Mutations in a minibinder against a Herbaspirillum DUF2591 domain-containing protein

The target was a DUF2591 domain-containing protein from Herbaspirillum: MSTDRELLEMAAKAARVFATKEDFAARGWEWKISDDTDFDATSGTLQGTYIWYGSNGEVGGTDRFDWDPLADDGDAFRLLRQVDYGLLVEDGVVKIMNKLGGCVFFADISGADEMSVIRRAITSAAAAKAWSLP

The starting binder was: SSKEELKKNGELFVWKDKKGNEKTAGDPENDPDDPDYKELMRRLNEAKSAKEFFKVLKEYGVKV

The predicted pose of the binder on its target:
Amino acid sequence: MSTDRELLEMAAKAARVFATKEDFAARGWEWKISDDTDFDATSGTLQGTYIWYGSNGEVGGTDRFDWDPLADDGDAFRLLRQVDYGLLVEDGVVKIMNKLGGCVFFADISGADEMSVIRRAITSAAAAKAWSLP
Amino acid sequence: SSKEELKKNGELFVWKDKKGNEKTAGDPENDPDDPDYKELMRRLNEAKSAKEFFKVLKEYGVKV
Repeated sequence: MSTDRELLEMAAKAARVFATKEDFAARGWEWKISDDTDFDATSGTLQGTYIWYGSNGEVGGTDRFDWDPLADDGDAFRLLRQVDYGLLVEDGVVKIMNKLGGCVFFADISGADEMSVIRRAITSAAAAKAWSLP
Repeated sequence: SSKEELKKNGELFVWKDKKGNEKTAGDPENDPDDPDYKELMRRLNEAKSAKEFFKVLKEYGVKV
């Protein structure tokens, strides 16, 4: 069972609120975490919803998926882009950067698993962004 | 864009240092070596649970 449930839930809120219309519309797909995201205690993940849009912009269908940006590189990278942040790794530090070139979160990359630190930094930055919402 | 609009869009977030001064994370003009900022980052990264993580945000006055 994940001790990070509330962190994931807040990061999912960020994904829902800040997800942009951009690159996915050109392909007829939109990825986002829907309002009905549920925690699945068996997998220790949230479940989200993919929304597929047809070429005319109408919803063509939906599908549910497990979502865990702490464990899955793809989920983390999509989250990073949904909240419109960038990633800079230098001098043993991961920095989460906004579009102004400012750092909104950073973590020392210590220990053996650089990707786990990066995923947690992305997830933590997204959660902090959602925390600052009214 | 004004700083208030940037905060609303999540490009900046506000926190308070130990002296109660309002600071803005994500502003490129911020001192990256501010010891209170480094301590905030350290505590966020060392949080053992989401509850502790959000408690740290609250302690540093991160606005909702």

All structures were computed, and each reported effect rests on a prediction about the interface rather than a measurement.

The first mutant, F53M, changed a residue of the binder's third helix that lay against the target's Leu7, Phe105 and Ser124. With this mutation, predicted binding went down. The mutant could not be placed reliably on the target, perhaps because a flexible chain filled this largely nonpolar site less well than a rigid ring. The starting binder remained the parent, the design on which further mutations were made.

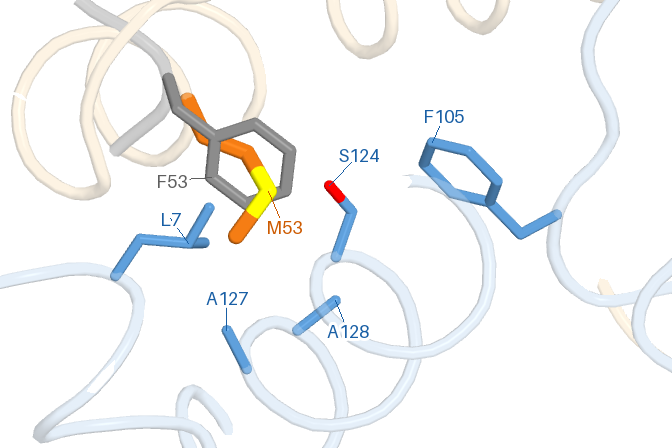
F53M is shown with the old side chain in gray, the new one in orange, and target residues including Leu7, Phe105 and Ser124 in blue. Throughout, dashed lines are the polar contacts of just the one model drawn; the description keeps to bonds found in a majority of the models.

P32M replaced a binder loop proline that had no consistent contact with the target. The mutant's predicted affinity rose far above the parent's, and it became the new parent. Met32 rested on the target's Cys103 and Phe106. This added hydrophobic contact probably outweighed two losses: the hydrogen bond from binder Tyr37 to the target's Cys103 backbone, and the packing of binder Val64 against target Trp131.

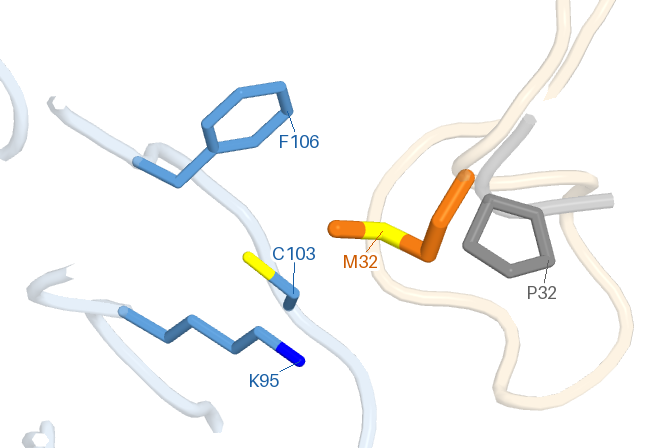
P32M is shown with target Lys95, Cys103 and Phe106.

V64I enlarged the binder's C-terminal residue, whose backbone hydrogen-bonded to target Ser132. Compared with the parent, it produced roughly equivalent predicted binding and was not kept. Ile64 retained the bond and also reached the target's Ala128 and Lys129. Extra contacts may count for little at a chain end, which is often mobile.

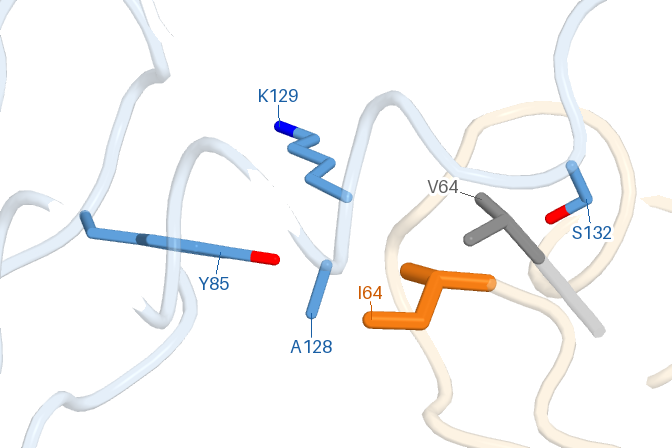
V64I is shown with target Ala128, Lys129 and Ser132.

G10Q added a side chain to a binder loop glycine whose backbone hydrogen-bonded to target Tyr85. The modelled grip loosened sharply, and no dependable complex emerged. Glycine fits tight spaces and unusual backbone angles, and glutamine may have failed on either count.

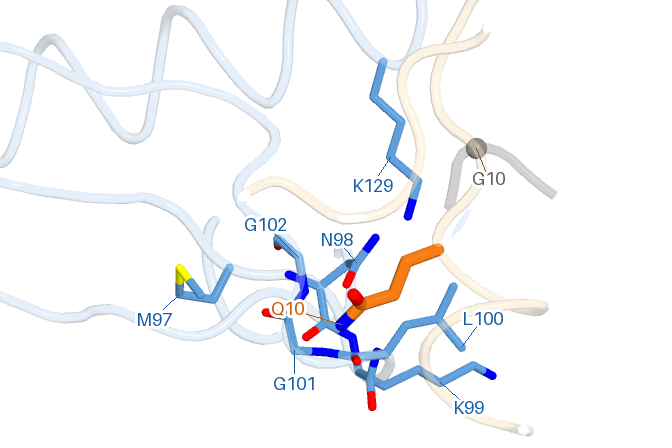
G10Q is overlaid on the parent's pose, near target Asn98, Lys99 and Leu100.

E11P altered the next loop residue. Glu11 touched the target's Lys99, made a backbone hydrogen bond to its Asn98, and sat near the like charge of its Asp84. With proline here, predicted binding went far down, and the binder's placement became uncertain. Proline lacks an amide hydrogen and restricts the backbone, which plausibly cost more than any relief of charge repulsion gave back.

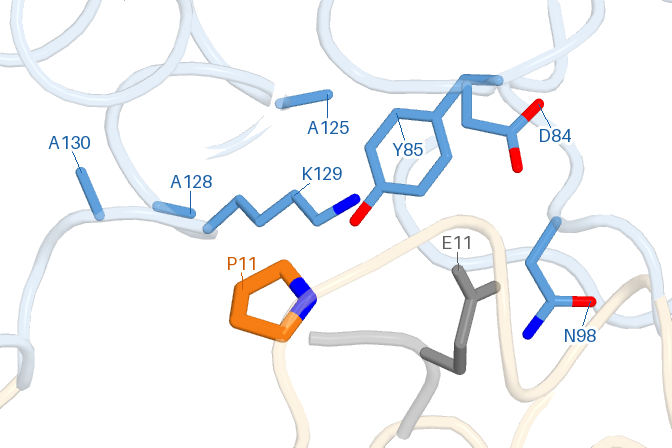
E11P is overlaid on the parent's pose, near target Asp84, Asn98 and Lys129.

D31P changed a binder loop aspartate with no lasting target contact. Predicted affinity sank far below the parent's, with no trustworthy binding pose. Direct contacts did not explain this, though proline may have distorted the loop carrying the binder's Pro28 and Met32.

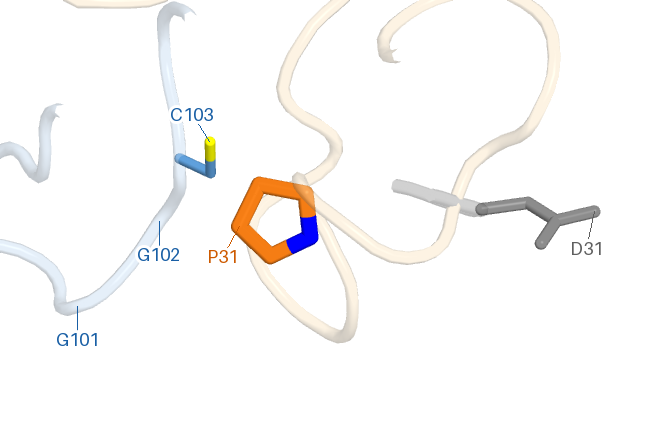
D31P is overlaid on the parent's pose, near target Gly101, Gly102 and Cys103.

L12Q/L44W replaced two binder leucines: Leu12, in a loop against target Leu100, and Leu44, in the second helix against target Phe105. The pair produced much looser predicted binding, and the new contacts could not be assigned. Glutamine may have weakened a hydrophobic contact, or tryptophan may have crowded its site, but their effects could not be separated.

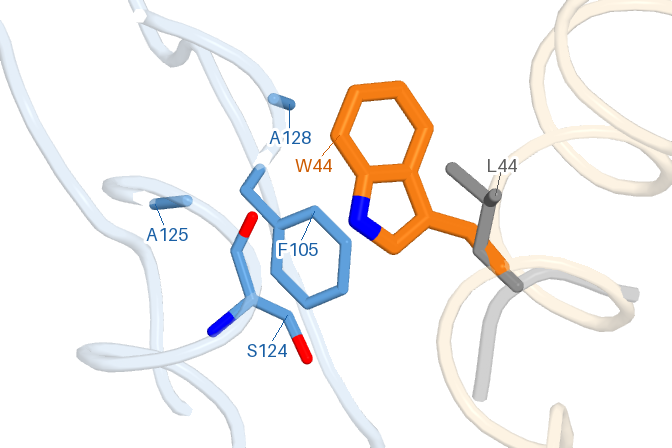
L44W is overlaid on the parent's pose, near target Phe105, Ser124 and Ala128.

F54M removed a ring in the binder's third helix that touched the target's Glu6, Met10 and Trp131. The computed grip loosened greatly. Met54 still met Met10 and Trp131 but lost Glu6. Despite some gains elsewhere, binder Ala50 let go of target Thr3 and Leu7, and binder Leu57 of target Ala128, suggesting that the ring helped seat the whole helix.

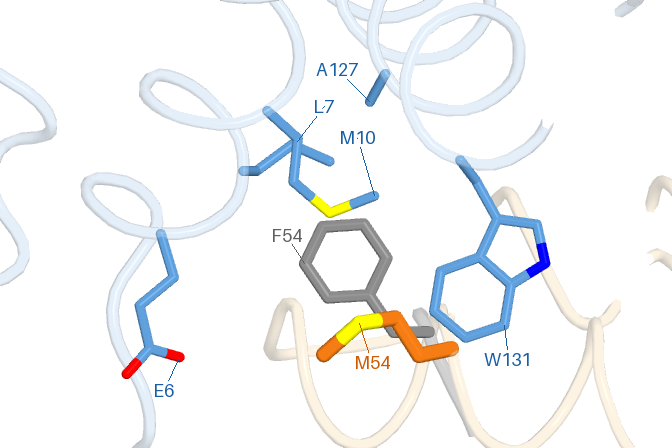
F54M is shown with target Glu6, Met10 and Trp131.

L44I exchanged the binder leucine against target Phe105 for its isomer. Predicted binding went down steeply, leaving no reliable pose. Since size and hydrophobicity were nearly unchanged, shape was the likely cause: isoleucine branches closer to the backbone and packs differently in a helix.

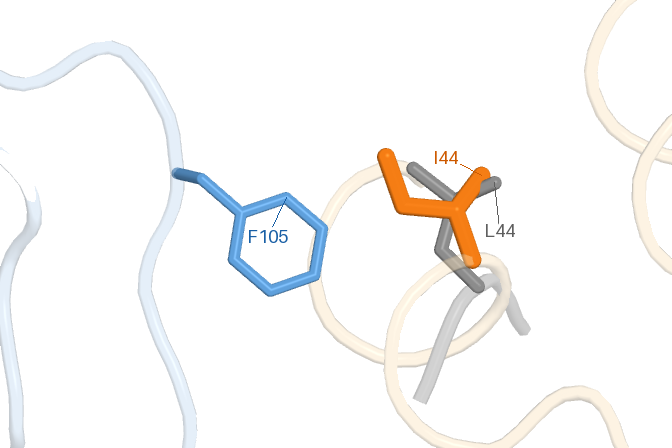
L44I is overlaid on the parent's pose, beside target Phe105.

L12P/N45K changed the binder leucine on target Leu100 together with Asn45 of the second helix, which touched the target's Phe105 and Ala107 and hydrogen-bonded to the backbone of its Phe106. Expected affinity fell far below the parent's, and the complex was poorly defined. Proline could have bent the loop, and lysine could have forfeited the hydrogen bond; neither was tested alone.

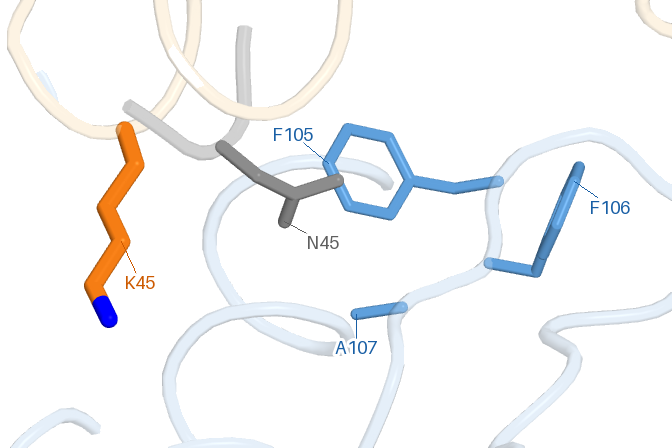
N45K is shown with target Phe105, Phe106 and Ala107.

G26N replaced a binder loop glycine whose backbone hydrogen-bonded to target Asn98 and to the backbone of target Cys103. It produced far looser predicted binding, without a credible placement. Backbone pairing brings two chains close together, so there was probably little room for a side chain.

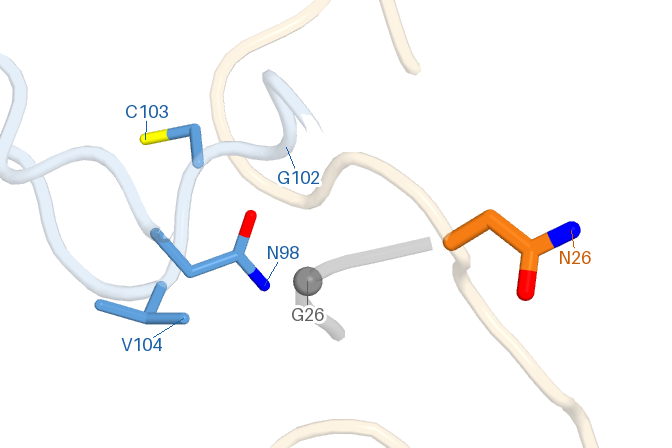
G26N is overlaid on the parent's pose, near target Asn98, Gly102 and Cys103.

N45M changed only the binder asparagine that bonded to the target's Phe106 backbone. The modelled grip loosened. Met45 touched the target's Phe105, Ala107, Arg120 and Ala121, and other contacts appeared elsewhere, but the bond to Phe106 was gone. Broader packing apparently did not repay the loss of a well-placed polar partner for the target's strand.

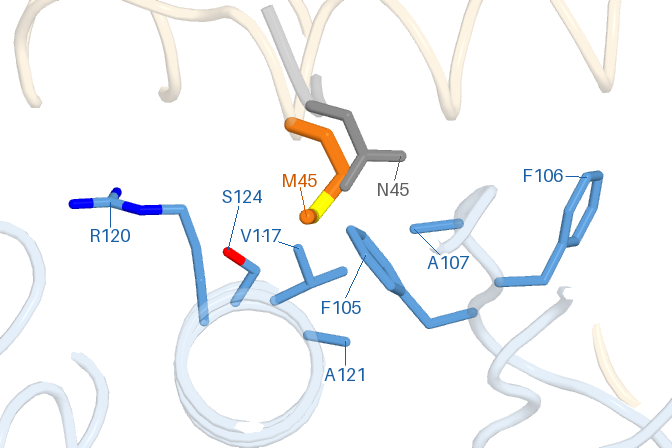
N45M is shown with target Phe105, Phe106, Ala107, Arg120 and Ala121.

A50S/V62I paired two binder sites. Ala50, in the third helix, shared a backbone hydrogen bond with the target's Thr3 and touched its Glu6 and Leu7, while Val62, in the tail, lay against target Trp131 and bonded to it through the backbone. With both mutations, predicted binding went up, and this mutant became the parent. Ser50 kept the old contacts and added hydrogen bonds to the Thr3 and Leu7 backbones, whereas Ile62 kept only its bond. Binder Tyr37 also regained its bond to target Cys103. The serine hydroxyl offered a plausible explanation, but the credit belonged to the pair.

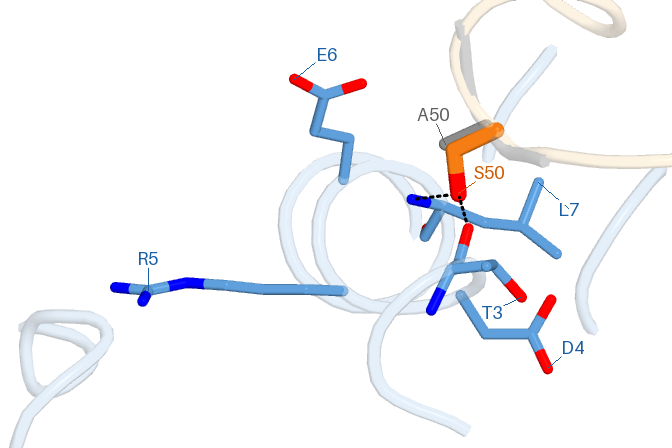
A50S is shown with target Thr3, Glu6 and Leu7.

E11A/F53I altered binder Glu11, still beside the target's Asp84, Asn98 and Lys99, and binder Phe53, now against target Leu7 and Ser124. Predicted affinity dropped far below the parent's, and no pose could be trusted. Losing the ring may have hurt, as it seemed to in F53M, although losing the glutamate could also have contributed.

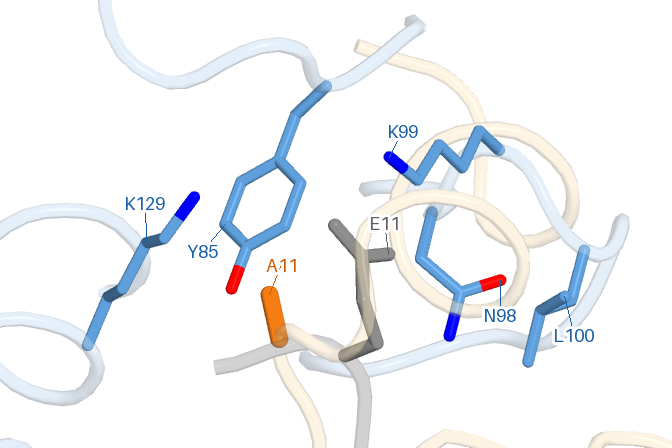
E11A is overlaid on the parent's pose, near target Asn98, Lys99 and Lys129.

P28H/N45R replaced a binder loop proline resting on target Leu100 and Gly102, along with the asparagine bonded to target Phe106. Together they produced much looser computed binding and an unresolved interface. The result matched the other replacements of Asn45, but histidine may also have fitted poorly against the target's loop.

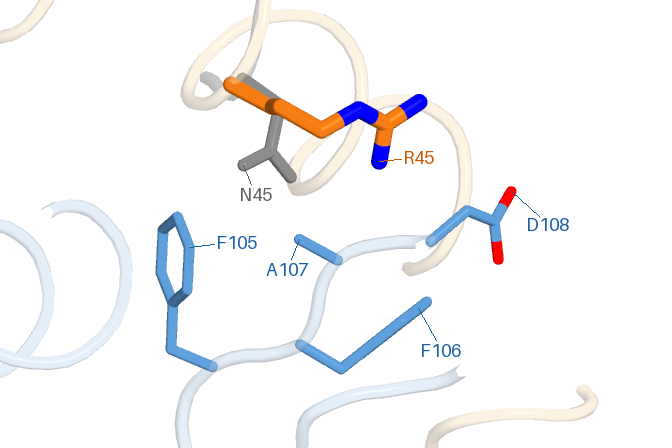
N45R is shown with target Phe105, Phe106, Ala107 and Asp108.

F13I trimmed a residue in the binder's first strand that touched the target's Val104, Ala128, Lys129 and Ser132. The predicted grip tightened, and the mutation was carried forward. Ile13 touched only Ser132, and binder Gly10 lost its bond to target Tyr85. However, binder Ile62 and Lys63 now met Ser132, and the Lys63 backbone bonded to target Trp131. The smaller side chain may have let the tail settle closer.

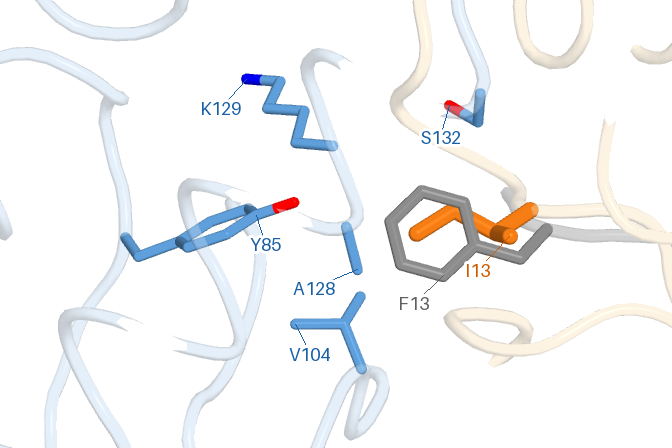
F13I is shown with target Val104, Ala128, Lys129 and Ser132.

F54P replaced the binder ring that by now contacted the target's Glu6, Leu7, Met10, Ala127 and Trp131. Predicted binding went far down. Pro54 reached only Trp131, and binder Ser50 and Lys63 each lost a hydrogen bond. As with methionine, the missing ring probably unseated the helix, which proline may also have kinked.

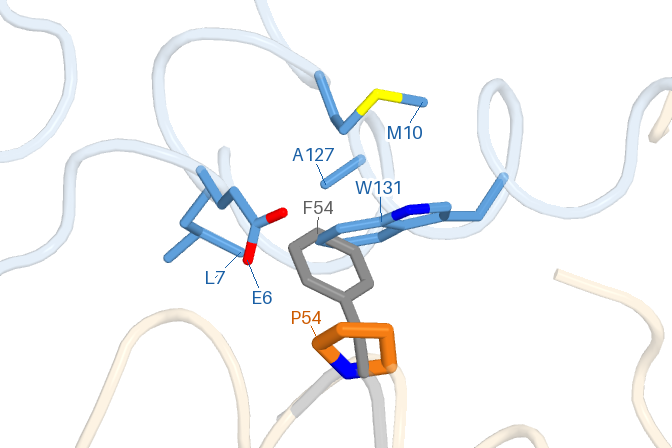
F54P is shown with target Glu6, Leu7, Met10, Ala127 and Trp131.

The best design overall, predicted to bind far better than the start, was P32M/A50S/V62I/F13I: SSKEELKKNGELIVWKDKKGNEKTAGDPENDMDDPDYKELMRRLNEAKSSKEFFKVLKEYGIKV

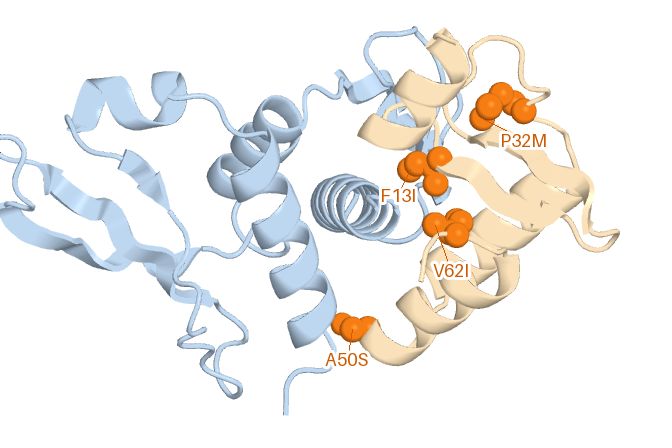
The final complex is shown with the target in pale blue, the binder in pale orange, and side chains that differ from the start as orange spheres.

Against this target, the predictions favored well-fitted nonpolar side chains on two surfaces. Along the target's Cys103, Phe105 and Phe106 lay the binder's Met32, Tyr37, Met41 and Leu44, with methionine much preferred to proline at 32 and leucine to isoleucine at 44. On the target's helices, around Leu7, Met10 and Trp131, they favored aromatic rings at binder positions 53 and 54, with Leu57 alongside. At binder position 13, the smaller isoleucine did better than a ring.

They also favored short polar side chains that bond to the target's backbone: Asn45 and, as tested together with Ile62, Ser50. The binder's loops did best retaining Gly10, Gly26, Asp31 and Glu11, which formed a salt bridge with target Lys129 in the final model, while Leu12 and Pro28 covered target Leu100. The changes to avoid, by these predictions, were adding side chains at those glycines, putting proline at 11, 31 or 54, removing either ring from the third helix, and trading the hydrogen bond of Asn45 for more bulk.